Single replacements in a minibinder against a WW domain-containing protein

The target was a WW domain-containing protein from leotiomyceta: MSYYPTSTTSVQTVGLREVCEVNGRGFWRRKGTQQWIEYDPGNLSLPPAEAQPLYLSLVQEAQGEGEPLHWALHVGCENQPGSEYQVTGDAECMVYQPANDADITNSESFLNLYQLAVVTEEQAMVVKQIADSEPPPRAPNRQSVTENCQGWTVRVIAKLVERGIVPSGKLQMARSMMQPV

The starting minibinder was: QTTKELIREFQRLAQAIGALPGDKALALELQRRFSETFDNLTIEKLQAFVREVRRILREVRRQQ

Co-folded model of the target and the binder:
Amino acid sequence: MSYYPTSTTSVQTVGLREVCEVNGRGFWRRKGTQQWIEYDPGNLSLPPAEAQPLYLSLVQEAQGEGEPLHWALHVGCENQPGSEYQVTGDAECMVYQPANDADITNSESFLNLYQLAVVTEEQAMVVKQIADSEPPPRAPNRQSVTENCQGWTVRVIAKLVERGIVPSGKLQMARSMMQPV
Amino acid sequence: QTTKELIREFQRLAQAIGALPGDKALALELQRRFSETFDNLTIEKLQAFVREVRRILREVRRQQ
Repeated sequence: MSYYPTSTTSVQTVGLREVCEVNGRGFWRRKGTQQWIEYDPGNLSLPPAEAQPLYLSLVQEAQGEGEPLHWALHVGCENQPGSEYQVTGDAECMVYQPANDADITNSESFLNLYQLAVVTEEQAMVVKQIADSEPPPRAPNRQSVTENCQGWTVRVIAKLVERGIVPSGKLQMARSMMQPV
Repeated sequence: QTTKELIREFQRLAQAIGALPGDKALALELQRRFSETFDNLTIEKLQAFVREVRRILREVRRQQ
């Protein structure tokens, strides 16, 4: 009779945690670690497996050779499709192109995801409102182009910092990652 | 070493890890942890984090 989880123990993933039960004894661990921490399954004192948090994330995708990365914002639970906010097209006149049910980590062009904040549903609506109203980059001619999708994304992030939704350190991170236009 | 240089170094390290067979999930976890350092950033925390990622890349490569 085993008292400790083995490689054959059935495991459930709950957010950033894995949970299992062996002979009425509950165990949890952080995803990607090996050590199990016991808890009493009949007792609700286990810090809840974090309720499926809603994340606002910066997503970076590959574009053609020599091109800056494409940036988008994503709002969704970890590893789930969610709302995507982005501008696309020629930097001279970009187009706002939001999407629902965007599955970012399975896209062929996906490279990086950086979590910016845990957001409430109310805050997620503010993200949408700000993204919807942020003017896409536009220039009168190619010589005047000074901004692309990265600049638009940073402008949205900055407004979310002003609203107290995103920590100011994340804006610093995003600005430091920007590539030349 | 500046914050910008450390960020750029992390990007290179995470890309190198994610390019290795079976290590895409590890690269994603490291990106999550990297972003967390910016919740309460100090240069010392960022330096320590990037140093640890260098060690991880060396270990993953030795296991190839």

Nothing here was measured; all structures and effects on binding were predicted.

1. The S35->L variant was predicted to bind far less tightly than the starting design, which remained the incumbent. In binder helix 2, S35 had rested against target Y114 and hydrogen-bonded to K170 and the Q115 backbone. With leucine, no reliable binding arrangement emerged. A bulkier side chain with no hydroxyl probably suited this polar spot poorly.

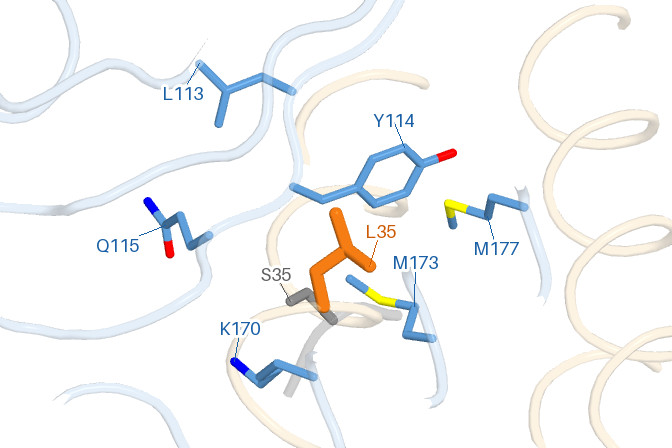
S35->L laid onto the earlier design's pose, with the old side chain gray, the new one orange and target residues, including Y114, Q115 and K170, blue. Only one of the repeated predictions is pictured each time, with dashes for its possible hydrogen bonds; the text goes by what most predictions agree on, which may be fewer bonds.

2. With I7->V in place, modelled binding was far stronger, and this variant became the incumbent. Valine, in helix 1, lay against target S176 and M177 just as isoleucine had, while binder S35 gained contact with target M173. Trimming one carbon may have let the binder settle closer to the target helix while keeping a nonpolar contact.

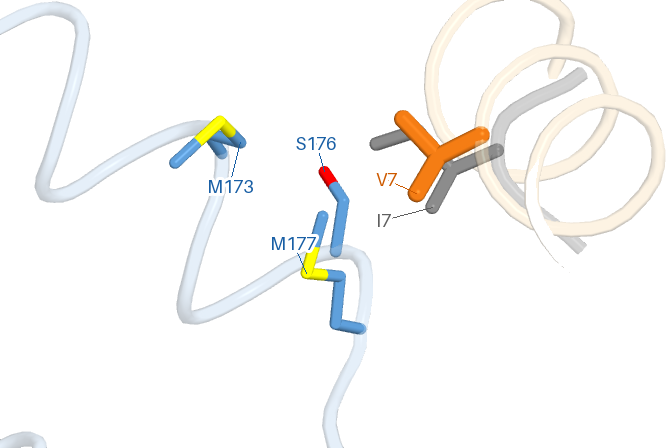
I7->V beside target M173, S176 and M177.

3. R33->W was worth a look, because it severely impaired predicted binding, and it was not kept. R33, in binder helix 2, had made no consistent contact with the target, yet the tryptophan variant could not be placed with any certainty. No direct contact of the arginine explained a loss this large.

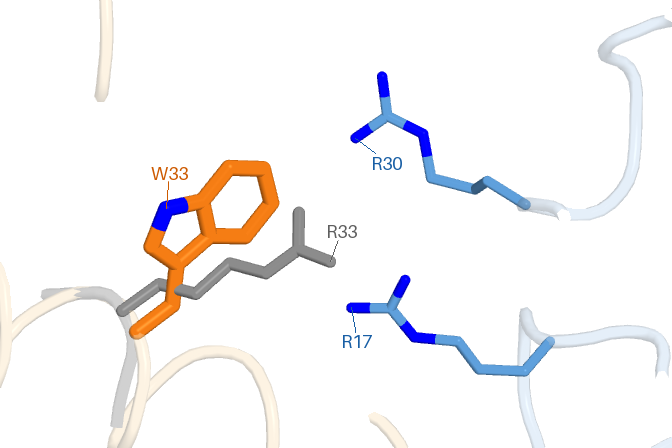
R33->W laid onto the earlier design's pose, with target R17 and R30.

4. The V7->H variant was computed to be a far worse binder than the incumbent, so valine stayed. The fit of this helix 1 position against target S176 and M177 gave way to a complex with no dependable pose. Histidine's larger, more polar ring was probably hard to accommodate where even isoleucine had done worse than valine.

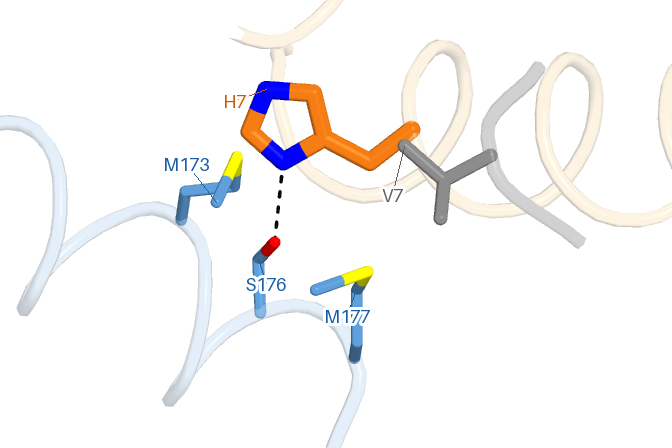
V7->H with target M173, S176 and M177.

5. After F38->Y, predicted binding deteriorated sharply, and the incumbent stood. F38, in binder helix 2, had lain across target G169, K170 and M173. Tyrosine kept those neighbours and also reached target Q172, while binder K24 gained a hydrogen bond to the target T105 backbone. The added contacts did not explain the loss, though the hydroxyl may have been partly buried without a bonding partner.

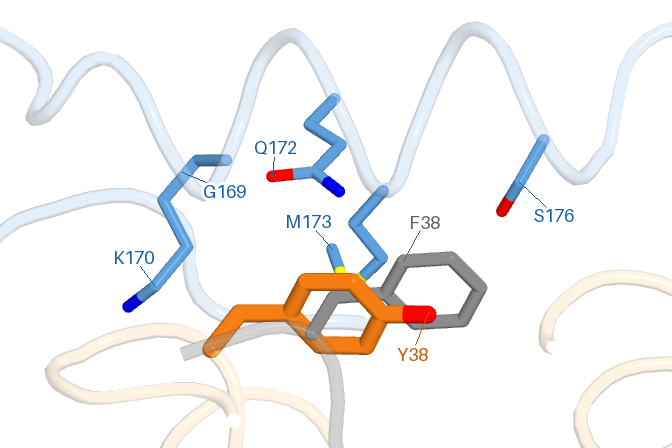
F38->Y among target G169, K170, Q172 and M173.

6. The complex with the Q15->N variant was predicted to be tighter, and the replacement was carried forward. Q15, in binder helix 1, had lacked a regular partner, and the shorter asparagine only grazed target N112. The binder shifted, however, and its Q11 gained a hydrogen bond to target Q60. The benefit plausibly came from that repositioning more than from the asparagine's own contact.

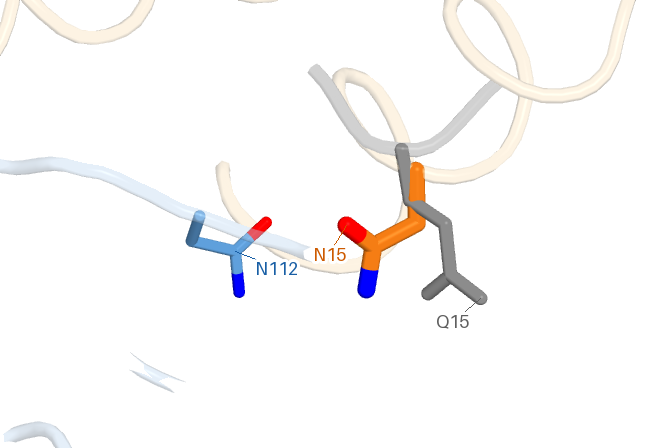
Q15->N near target N112.

7. With F34->L in place, computed binding was far weaker, so phenylalanine was retained. From helix 2, it had nestled against target Y114, M173 and M177, whereas the leucine variant found no convincing pose. Leucine is also hydrophobic, which suggested that this patch needed the size and flat face of the ring to span the tyrosine and the methionines.

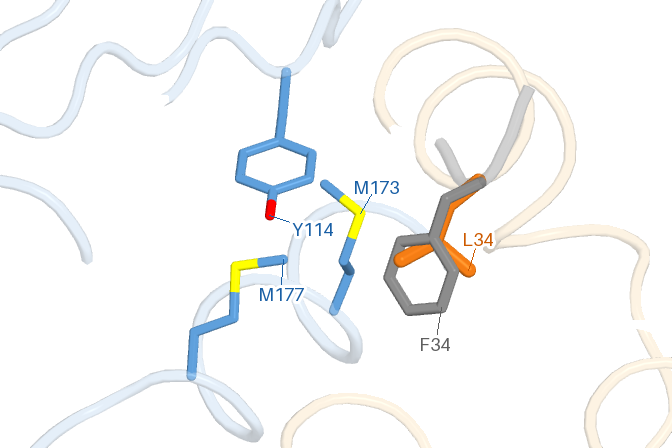
F34->L laid onto the earlier design's pose, with target Y114, M173 and M177.

8. F38->I merited a look, because it greatly impaired modelled binding, and it was dropped. Isoleucine still touched target K170 and M173 but no longer reached G169. The pose moved, separating binder F34 from target M177 and binder S35 from target M173. New contacts from binder R8, Q11 and N15, to the target S176 backbone, Y114 and N112 respectively, did not compensate. Together with the tyrosine result, this pointed to a preference for a flat ring without a polar tip.

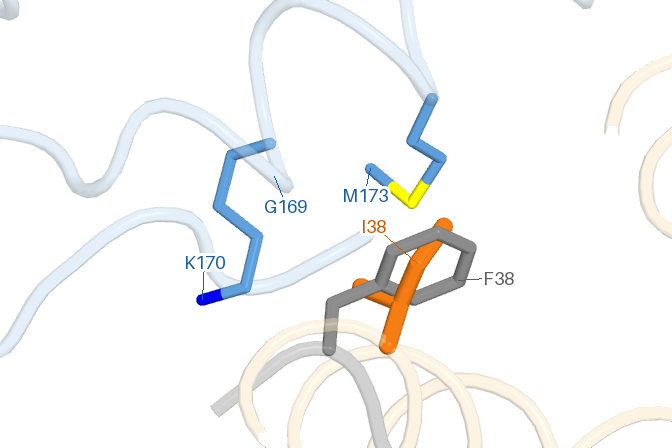
F38->I with target G169, K170 and M173, the old binder laid onto the new pose.

9. The R8->A variant was a better binder in the predictions and became the incumbent. R8, in binder helix 1, had only brushed target S176 and M178, and alanine made no lasting contact. As the pose shifted, binder Q11 left target M177 to lean on Y114 and hydrogen-bond to N112, and binder K4 came away from target S176. Alanine favors helices, and removing a long, charged side chain from the rim may also have eased the fit.

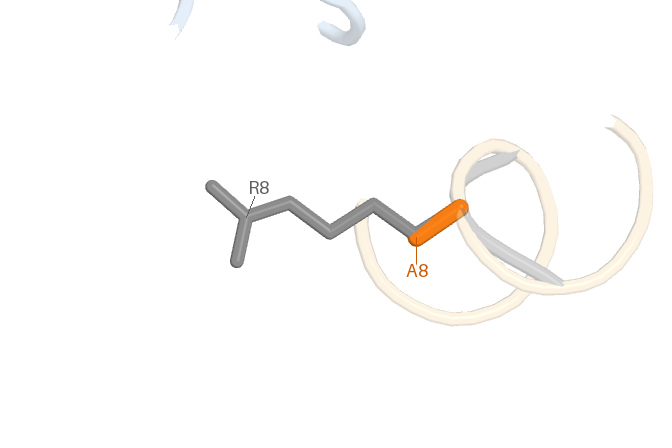
R8->A, the old binder laid onto the new pose, with no target residue near enough to draw.

10. Modelled binding after Q31->Y deteriorated greatly, and glutamine stayed. In helix 2, both side chains touched target N112 and Y114 and hydrogen-bonded to N112, but only glutamine also bonded to the target L113 backbone. Binder V7 lost target S176, binder Q11 traded target N112 and Y114 for M177, and binder K24 gained a bond to the target T105 backbone. The amide, which can both donate and accept hydrogen bonds, probably matched the target strand better than a bulky ring.

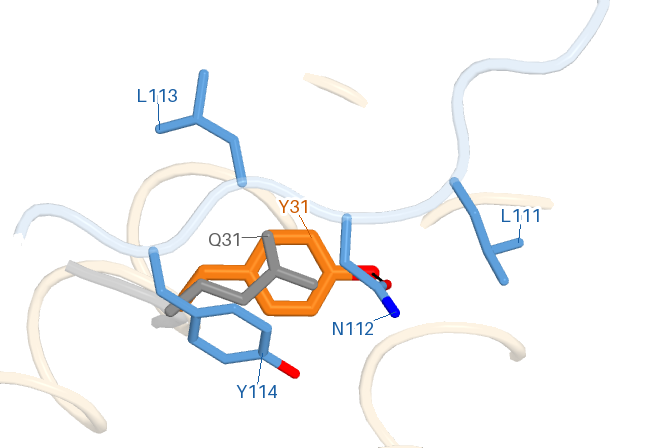
Q31->Y alongside target L111, N112, L113 and Y114.

11. The D23->G variant was predicted to bind more tightly and took over as the incumbent. D23, in binder helix 2, had formed a salt bridge with target R17, while glycine had no steady partner. In the shifted pose, binder K24 moved its hydrogen bond from the backbone of target L111 to that of T105, and the binder's S35 backbone bonded to target K170. Binder Q11 lost its bond to target N112 and its packing against Y114. The new seating apparently outweighed the salt bridge, an interaction often worth little when exposed to water.

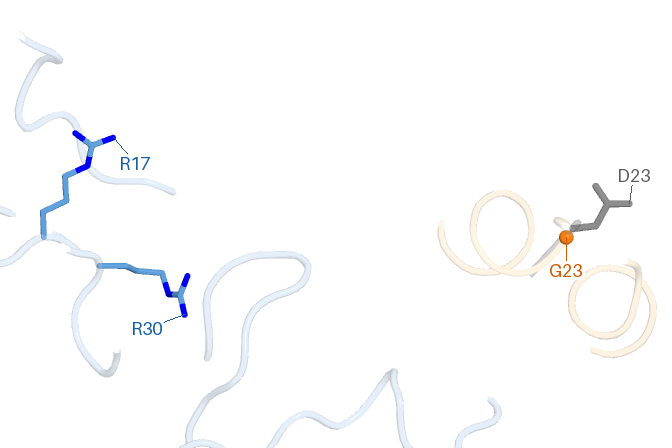
D23->G with target R17 and R30.

12. With R58->E in place, expected binding was about the same, and the incumbent was unchanged. Neither side chain at this helix 3 position engaged the target, which probably explained why even a charge reversal mattered so little.

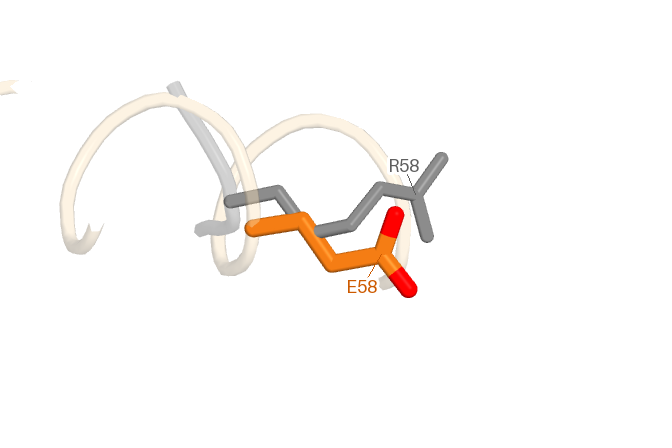
R58->E, with no target residue near enough to draw.

13. L41->E deserved a look, because it impaired computed binding, and it was set aside. L41, in a binder loop, had made glancing contact with target Q172, which glutamate did not maintain. So light a contact hardly explained the loss, though the new charge may have unsettled the loop or the edge of the interface.

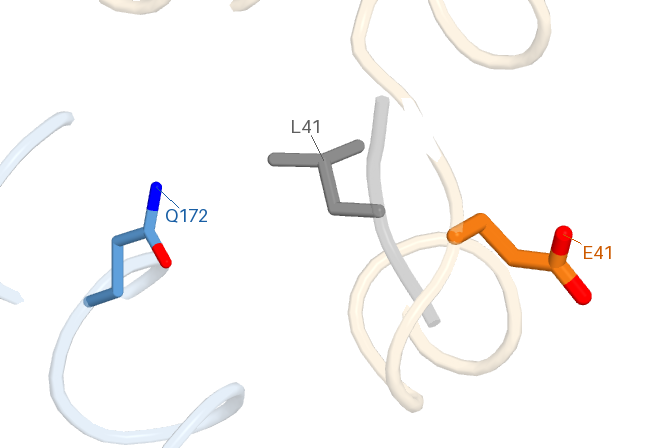
L41->E near target Q172.

14. The I17->V variant was predicted to be about as good a binder as the incumbent and was not adopted. Neither residue at this helix 1 position made persistent contact with the target. The same trimming had mattered greatly at binder position 7, presumably because that side chain sat in the interface.

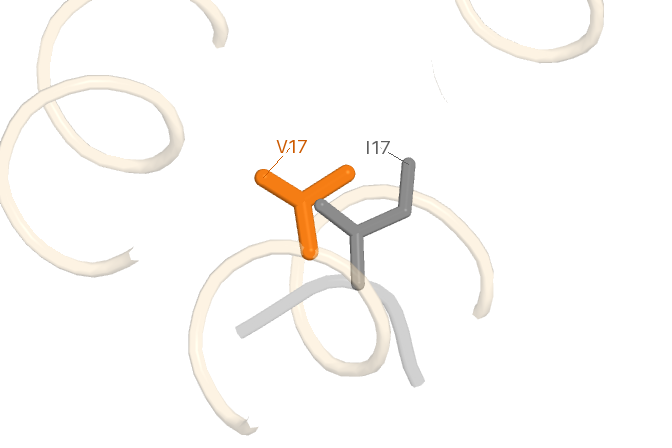
I17->V, with no target residue close enough to show.

15. After V7->N, predicted binding deteriorated steeply, and valine was kept. Asparagine still met target M177 but lost S176, and the bond from the binder's S35 backbone to target K170 disappeared. Asparagine is close to valine in size but polar. Alongside isoleucine and histidine, it suggested that this site preferred a side chain both small and nonpolar.

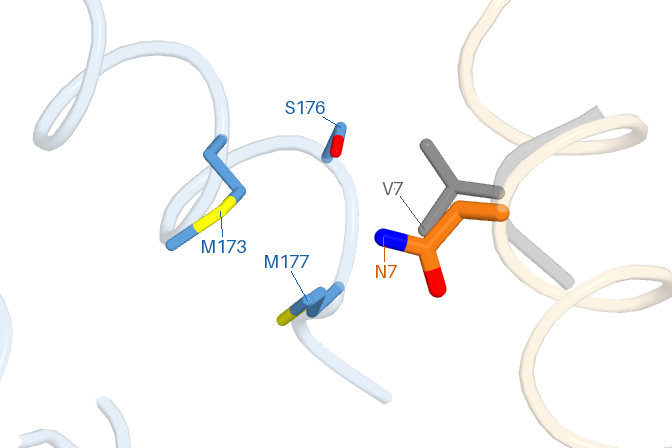
V7->N beside target M173, S176 and M177.

16. The complex with the K24->Q variant was modelled as about equally tight, so the incumbent stood. Glutamine, in helix 2, preserved the hydrogen bond to the target T105 backbone but gave up lysine's packing against target T105 and F110. Meanwhile, binder F38 regained contact with target G169. These changes may have offset each other, and the positive charge appeared dispensable.

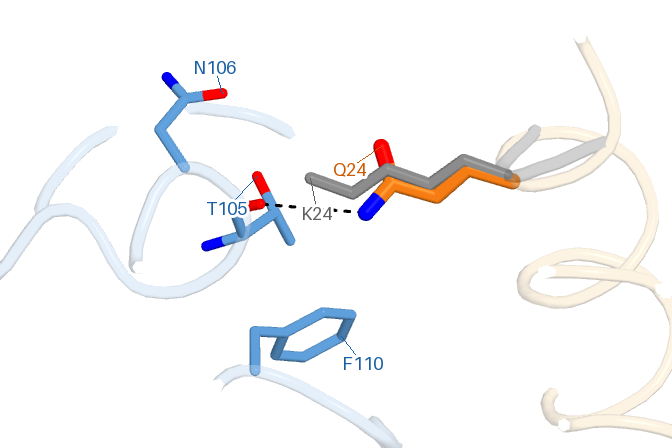
K24->Q with target T105, N106 and F110.

17. With R32->N in place, predicted binding was weaker, and arginine stayed. R32, in binder helix 2, had lain against target Q115, which asparagine scarcely reached. Binder Q11 lost a hydrogen bond to target Y114, binder F34 lost target M177, and binder K24 switched from the target T105 backbone to that of L111. Arginine's length probably helped hold the helix in position.

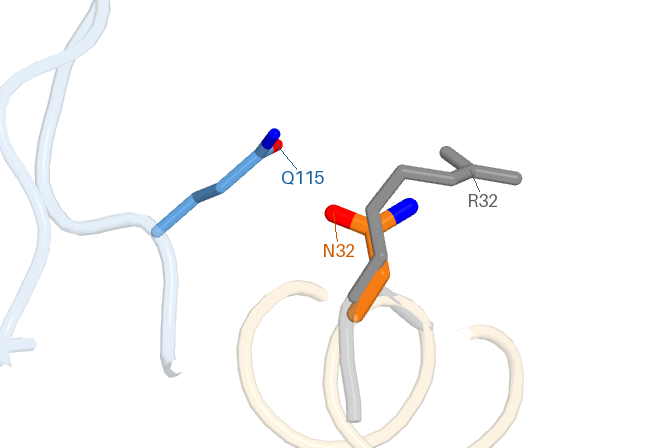
R32->N near target Q115.

The best design overall carried I7->V/R8->A/Q15->N/D23->G. It was predicted to bind far better than the starting design, with a confidently modelled interface.

Its sequence was: QTTKELVAEFQRLANAIGALPGGKALALELQRRFSETFDNLTIEKLQAFVREVRRILREVRRQQ

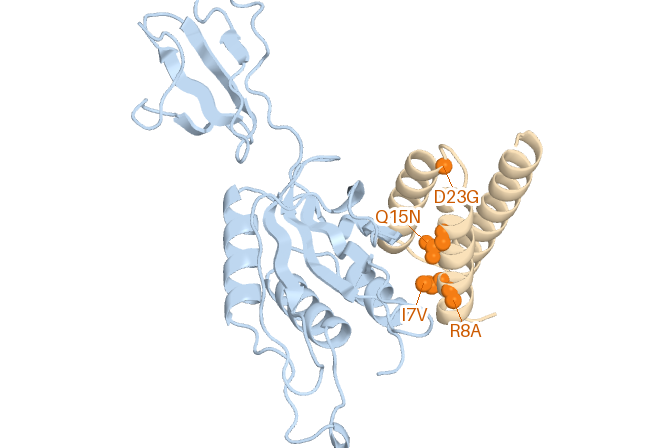
The whole final complex, with the target pale blue, the binder pale orange and the side chains that differ from the start as orange spheres.

Overall, the predictions favored a binder that presented helix 2 to both the target strand around N112 to Q115 and the target helix around K170 to M177. For the hydrophobic core, they favored phenylalanine at binder position 34, against target Y114, M173 and M177, and another at 38, against M173. A small nonpolar residue, valine, suited position 7 beside target S176 and M177. For polar contacts, they favored an amide at 31, bonding to target N112 and the L113 backbone, and a small hydroxyl at 35, bonding to target K170 and the Q115 backbone. A long side chain at 32 reached target Q115, and either lysine or glutamine served at 24.

Binder F10 and L28 covered target Y114 and F110 respectively, and binder D39 formed a salt bridge with target K170. Binder K4 hydrogen-bonded to the target M178 backbone, and binder Q11 to target Q60 and Y114. None of these positions was varied, so their preferences remained untested.

Around the rim, the predictions favored smaller residues at binder positions 8, 15 and 23, each accompanied by a shift in pose. They disfavored extra bulk or polarity at 7, tyrosine at 31 or 38, aliphatic substitutes for either core phenylalanine, leucine at 35 and asparagine at 32. Tryptophan at 33 and glutamate at 41 also fared poorly, although the residues they replaced had made little or no contact with the target.